Nanobody recognition of the ribosomal processing cysteine protease Prp

The target is the ribosomal processing cysteine protease Prp from unclassified Eubacteriales.

Target sequence: MTYVSFKISNGYIIGFDISGHSTAYADDIEGKLVCAAVSSAAYMAANTLTEILKAEADIHIDDARMKFMLKSDPHICQVCLEGFKLHLSQLANQYKNNLKVITEVL

Starting nanobody, numbered sequentially along the chain: QVQLQESGGGLVQAGGSLRLSCAASGRTSRINIMGWFRQAPGKEREFVAAVYWSSGSTYNADSVKGRFTISRDNAKNTVSLQMNSLKPEDTAVYYCAASTLVQPPTAEPRYWGQGTQVTVSS

Folding the sequences together gives this model.
Amino acid sequence: MTYVSFKISNGYIIGFDISGHSTAYADDIEGKLVCAAVSSAAYMAANTLTEILKAEADIHIDDARMKFMLKSDPHICQVCLEGFKLHLSQLANQYKNNLKVITEVL
Amino acid sequence: QVQLQESGGGLVQAGGSLRLSCAASGRTSRINIMGWFRQAPGKEREFVAAVYWSSGSTYNADSVKGRFTISRDNAKNTVSLQMNSLKPEDTAVYYCAASTLVQPPTAEPRYWGQGTQVTVSS
Repeated sequence: MTYVSFKISNGYIIGFDISGHSTAYADDIEGKLVCAAVSSAAYMAANTLTEILKAEADIHIDDARMKFMLKSDPHICQVCLEGFKLHLSQLANQYKNNLKVITEVL
Repeated sequence: QVQLQESGGGLVQAGGSLRLSCAASGRTSRINIMGWFRQAPGKEREFVAAVYWSSGSTYNADSVKGRFTISRDNAKNTVSLQMNSLKPEDTAVYYCAASTLVQPPTAEPRYWGQGTQVTVSS
């Protein structure tokens, strides 16, 4: 199961944490498709924020995890981050057994 | 703009070792991943190894697992590839690569070095 946590501070989304991409089941095709879809959307969101909007961020990536935390003004990032949250929330509603999306107020 | 410069290629006997180095210059503060690809004559370029810059996490192609070790030096903006137990099939031009995008380790990088020849004789 893939877990996504959006981080909120002072009413702004300031980051996200994606984990749980590893699956042991060779025939969990839906889980693999959801993992790929979440990763693709996260790459688009992260690259939009850093390359297009020029935001500064701390990014931690390994085999099973991607954590993205803004270090600069989050206001200009909200359109992208709200869109990303909406997209993943709709995906989680469709694939309730493979994706869980939460919001965490810091 | 990122520029990459390889060093350390050469001729080595099978079973031997070689260490490649790559220095990054230019706008290096936005590098997310650096690594190595290789291309043998008449073959497509293939992924060898990469390191995520922020975490230090590494990824190796299956064909080199246990034999090649990638490492980084953030202060010098360099990566190294320690190649042990070399085989004739490791003969290739080795390219240093880097990307400023957030992407998986095997994805097409944005920046390439000129390449360094590694030849493993039997």

All structures and binding outcomes described here are computed predictions, and none comes from an experiment.

The first variant, S57K+L101V+T106I, is predicted to diminish binding. In the binder's CDR2, Ser57 lies against target Asp62, whereas Lys57 forms a salt bridge with target Asp63. In CDR3, Val101 meets target Asn47 and Glu51 as leucine does, and position 106 makes no lasting contact either way. The contacts do not explain the loss, although the shorter valine may cover its patch less well. The starting design remains the parent sequence, on which further mutations are made.

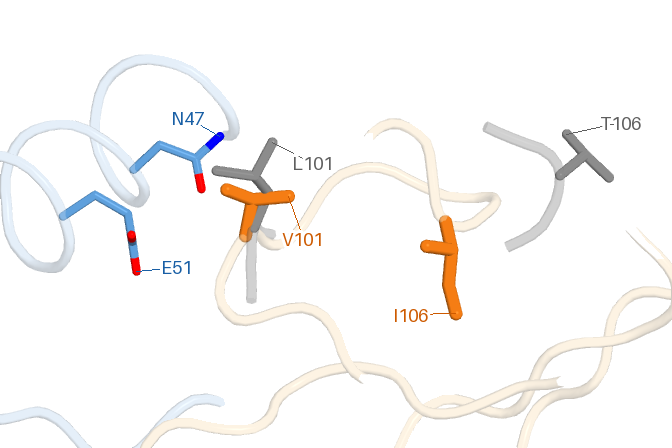
L101V and T106I are shown with target Asn47 and Glu51, with old side chains in gray, new ones in orange and target residues in blue. These views use one predicted model apiece and draw its polar contacts as dashes; the text follows the consensus of the predictions, so the two can differ.

S55L+V102F is predicted to destabilize the complex. Leu55 lies along target His60, Ile61 and Asp62 but loses serine's hydrogen bond to the Ile61 backbone. Phe102 keeps valine's contacts with target Tyr43, Ala46 and Met66 and extends to Ile59 and Ile61. The lost hydrogen bond, or crowding by the ring, may outweigh the wider contact.

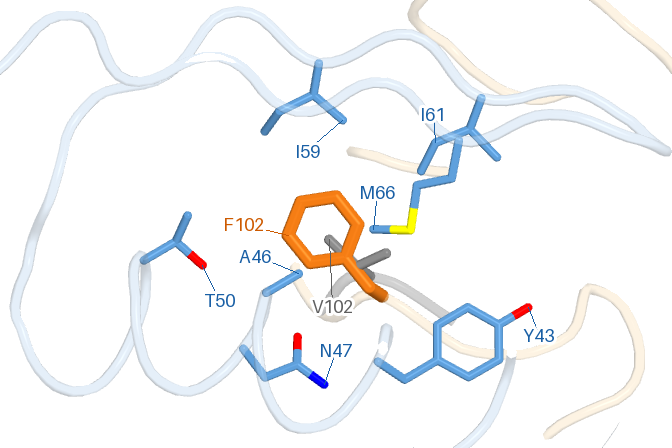
V102F is shown among target Tyr43, Ala46, Asn47, Ile59, Ile61 and Met66.

Y59K+V102K+Q103Y is predicted to be severely damaging. The variant cannot be placed reliably on the target, so its contacts are unknown. In the parent sequence, Tyr59 and Gln103 only graze the target, while Val102 occupies a largely nonpolar site. The cost of burying a lysine charge there is a plausible cause.

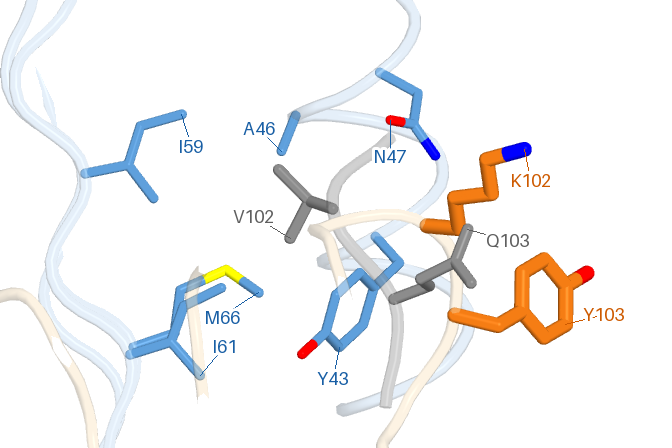
V102K and Q103Y appear with target Tyr43, Ala46, Asn47 and Met66.

With R30M+N32F+L101Y, binding is predicted to diminish sharply, and no dependable bound structure emerges. The parent's Arg30, in CDR1, lies near the like charge of target Lys54, so removing it might seem harmless. However, bulky rings also replace Asn32, at the edge of target Ile59, and Leu101, against target Asn47 and Glu51. Either may be too large for its site.

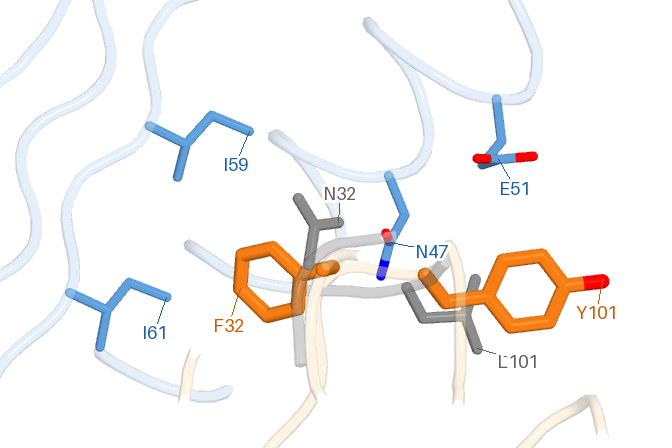
L101Y and N32F are drawn with target Asn47, Glu51, Ile59 and Ile61.

R30P+S55E+R110T is predicted to destabilize the complex greatly, leaving its geometry uncertain. Threonine cannot reproduce the salt bridge from binder Arg110 to target Glu51, and Glu55 would bring a negative charge close to target Asp62. Both changes seem ill suited to this acidic surface, and proline may also distort CDR1.

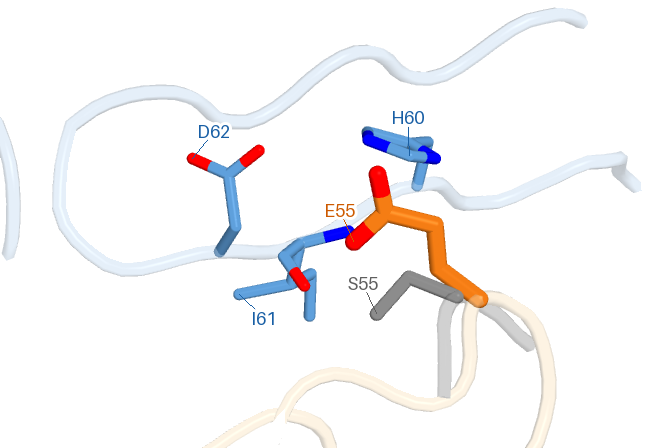
S55E, laid onto the parent's pose, is shown beside target His60, Ile61 and Asp62.

S54K+R110K is predicted to be tolerated, with essentially no change in binding. Lys110 preserves the salt bridge to target Glu51, suggesting that either positive side chain can serve. Lys54 gives up serine's hydrogen bond to the backbone of target Ile59 and only skims that strand. New bonds from binder Arg30 and Tyr59 to the target backbone may compensate. The parent sequence is retained.

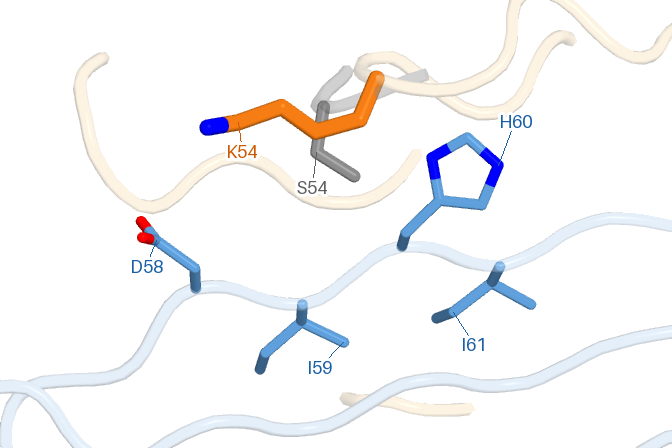
S54K is shown alongside target Asp58, Ile59, His60 and Ile61.

The combination Y52L+S57K+L101V is predicted to be damaging. Leu52, in CDR2, touches target Ile61 as tyrosine does, Lys57 again pairs with target Asp63, and Val101 keeps leucine's partners, but binder Val102 loses touch with target Ala46. Both variants carrying S57K+L101V fare worse than the parent, which casts suspicion on that pair without separating its members.

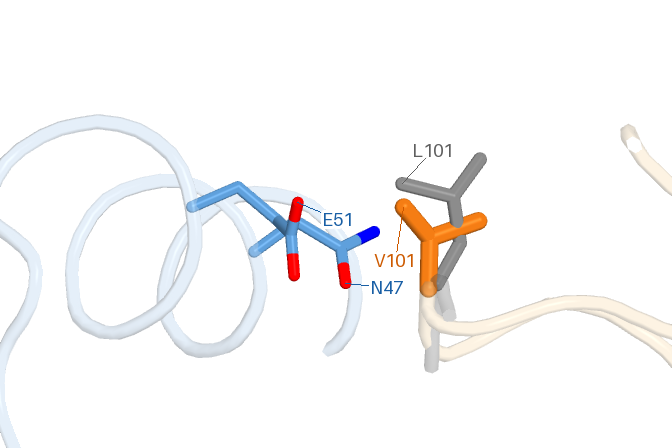
L101V is drawn next to target Asn47 and Glu51.

V102D+R110N is predicted to diminish binding drastically. No trustworthy arrangement of the partners is found, so the explanation rests on the parent's contacts. Aspartate would put a carboxylate among target Tyr43, Ala46 and Met66, where shedding water is probably costly, and Asn110 has no charge to offer target Glu51.

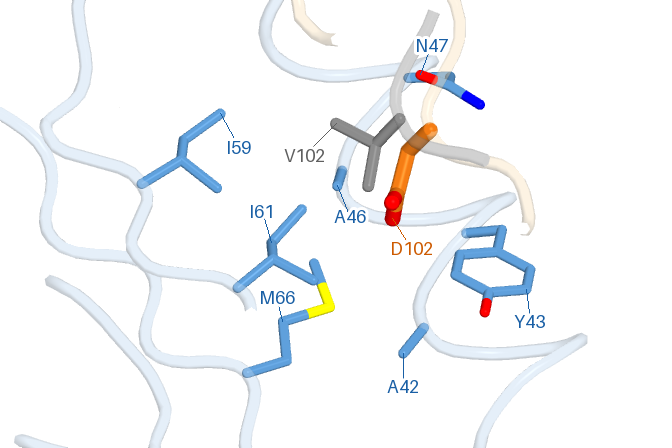
V102D, superimposed on the parent's pose, appears with target Tyr43, Ala46, Asn47 and Met66.

For T100Y+P104Y, the prediction is a strongly destabilized complex, with no well-defined binding mode. In the parent sequence, Thr100 brushes target Glu51 and Pro104 rests against target Tyr43. Two large rings may not fit where CDR3 meets this helix, or they may alter the shape of the loop.

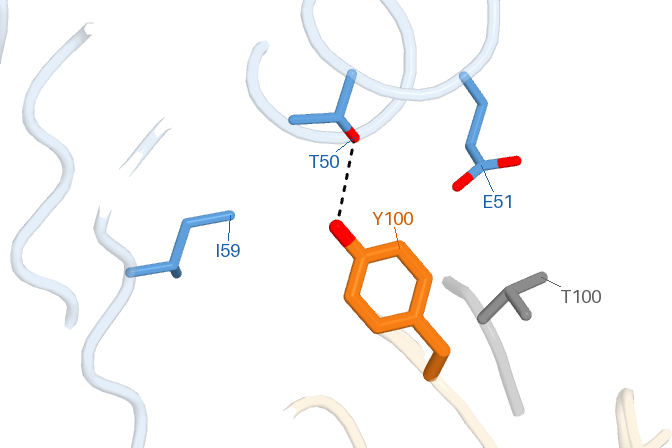
T100Y is shown with target Thr50, Glu51 and Ile59.

Y52L+V102I is predicted to diminish binding. Leu52 touches target Ile61 and now Asp62, while Ile102 reaches target Ile59 and Ile61 but leaves Ala46. The contacts offer no clear cause, though position 52 may prefer an aromatic ring, or position 102 may have little room for an extra carbon.

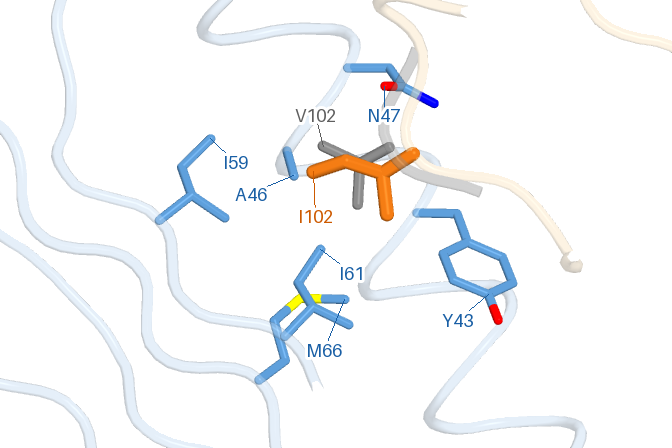
V102I is shown among target Tyr43, Ala46, Asn47, Ile59, Ile61 and Met66.

N32L+P104E is predicted to boost binding. Where Asn32 hardly reaches target Ile59, Leu32 settles against it, matching one aliphatic side chain with another. Glu104 maintains proline's contact with target Tyr43 and adds a hydrogen bond to it, a natural interaction for a carboxylate and a phenol. Either mutation could account for the gain, and both enter the parent sequence.

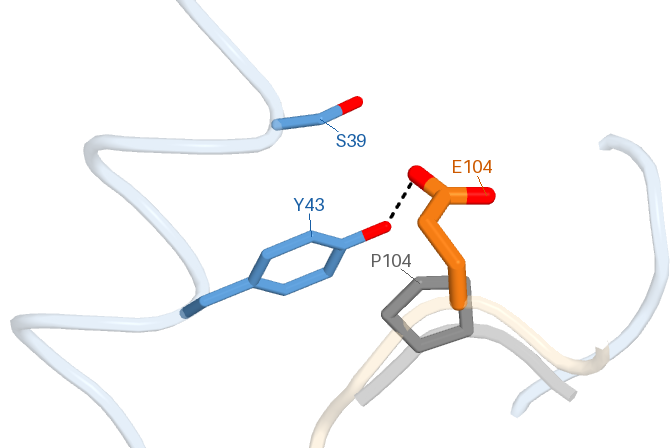
P104E is drawn with target Ser39 and Tyr43.

Y52W+Y59K+V102A is predicted to be advantageous and becomes the new parent sequence. Trp52 covers target Ile61 and Asp62, as tyrosine does, and extends to Asp63. Lys59 makes no lasting contact, where tyrosine only grazed target Asp63. Ala102 withdraws from target Ala46, Ile61 and Met66 but keeps its contact with Tyr43 and its backbone hydrogen bond to Asn47. Filling this site thus appears unnecessary, and a smaller residue may let the loop sit more comfortably, although no single mutation can be credited.

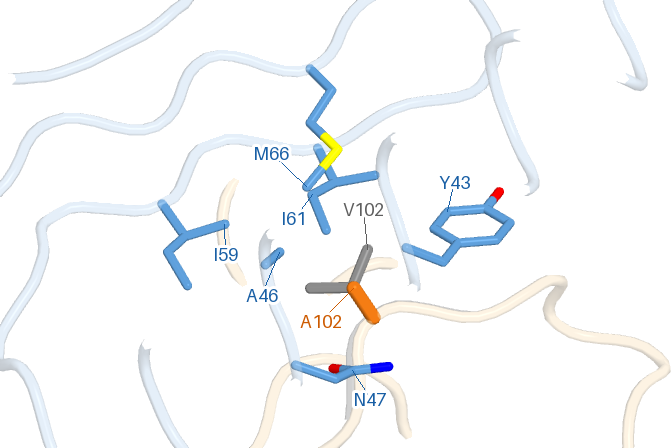
V102A appears with target Tyr43, Ala46, Asn47, Ile61 and Met66.

L101R+R110Y is predicted to destabilize the complex. Arg101 touches target Glu51 without forming a salt bridge and loses leucine's contact with Asn47. Tyr110 forfeits the existing bridge to Glu51 and finds no other partner. A positive charge at position 101 apparently does not replace one at 110.

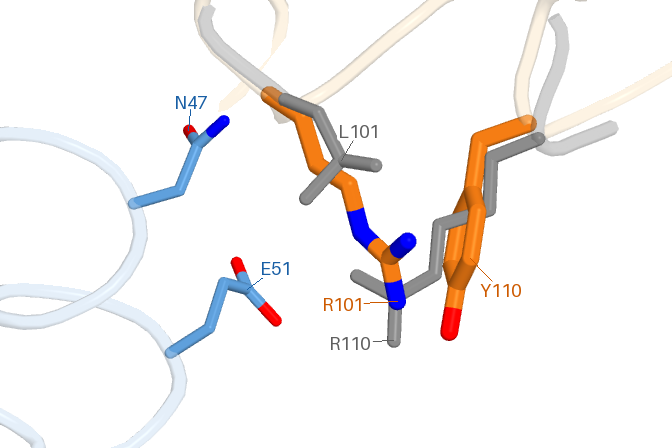
L101R and R110Y are shown with target Asn47 and Glu51.

S55N+L101H is predicted to be severely damaging. Asn55 trades serine's hydrogen bond to the backbone of target Ile61 for one to Asp62. His101 still meets target Asn47 and Glu51, but binder Arg110 loses its salt bridge. The polar ring may disturb the arrangement around Glu51.

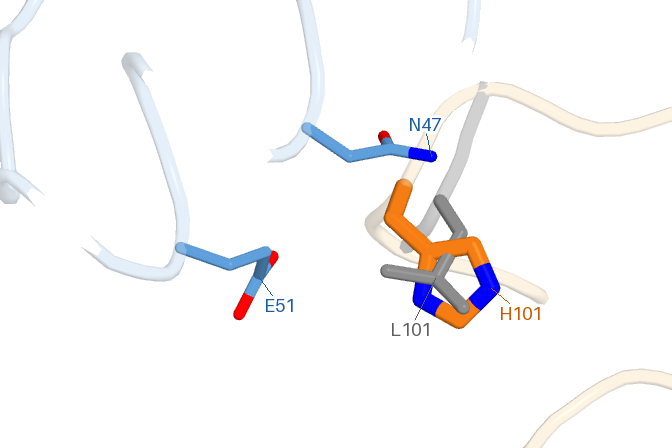
L101H is drawn beside target Asn47 and Glu51.

With R30S+L32F+L101V, binding is predicted to diminish. In the current parent, Arg30 forms a salt bridge with target Glu51, which serine cannot keep. Phe32 shifts from target Ile59 to Ile61, and Val101 scarcely reaches Asn47 and Glu51. Binder Arg110 also loses its bridge, and Ser54 its bond to the target backbone. A new salt bridge from binder Lys59 to target Asp63 seems too little to compensate.

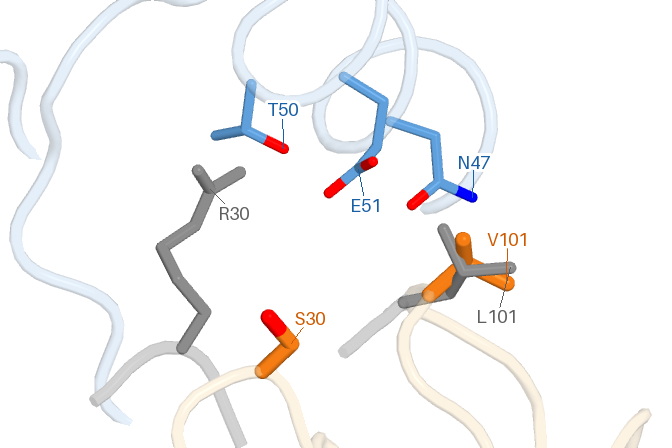
L101V and R30S appear with target Asn47, Thr50 and Glu51.

W52Y+S54H is predicted to stabilize the complex, and both mutations are kept. The restored Tyr52 touches target Ile61, Asp62 and Asp63, just as tryptophan does. His54 gives up serine's hydrogen bond to the backbone of target Ile61 and lies against target His60. Binder Leu32 and Ile33 gain contact with Ile61, while Ser55 moves its hydrogen bond from that residue to Asp62. The benefit may come from a closer fit of CDR1 and CDR2 along this strand.

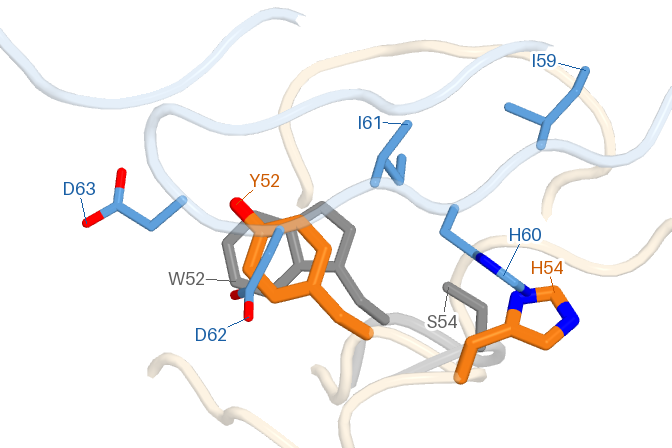
W52Y and S54H are shown with target Ile59, His60, Ile61, Asp62 and Asp63.

This variant is the best overall. It differs from the starting nanobody by N32L+S54H+Y59K+V102A+P104E and is predicted to bind far better, with a confidently modelled interface.

Final sequence: QVQLQESGGGLVQAGGSLRLSCAASGRTSRILIMGWFRQAPGKEREFVAAVYWHSGSTKNADSVKGRFTISRDNAKNTVSLQMNSLKPEDTAVYYCAASTLAQEPTAEPRYWGQGTQVTVSS

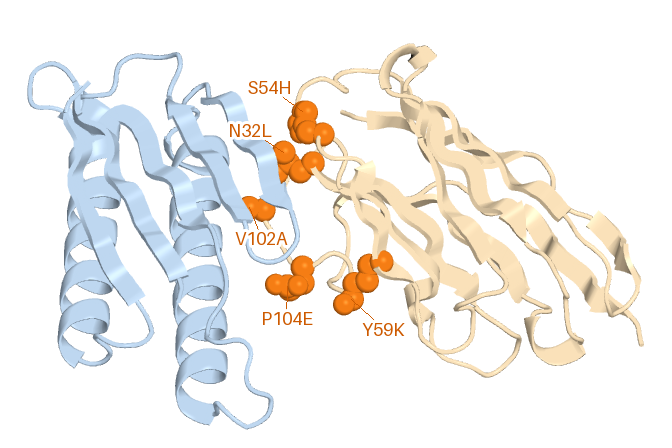
The final complex is shown with the target in pale blue, the binder in pale orange and the side chains that differ from the start as orange spheres.

The predictions favor a binder that engages both a helix and a strand of Prp. On the helix, they favor Leu101 against target Asn47 and Glu51, a small nonpolar residue at 102 whose backbone bonds to Asn47, and a hydrogen-bonding partner for target Tyr43, such as glutamate, at 104. Target Glu51 is best met by arginine or lysine at 110, supported by binder Arg30. On the strand, they favor aliphatic residues at 32 and 33 against target Ile59 and Ile61, an aromatic ring at 52, histidine at 54 beside target His60, and serines at 55 and 57 bonding to target Asp62. They disfavor charge or added bulk at 102, replacement of Leu101 or Ser55, paired tyrosines at 100 and 104, and loss of the positive charge at 110. Because every variant combines mutations, each of these preferences remains an inference.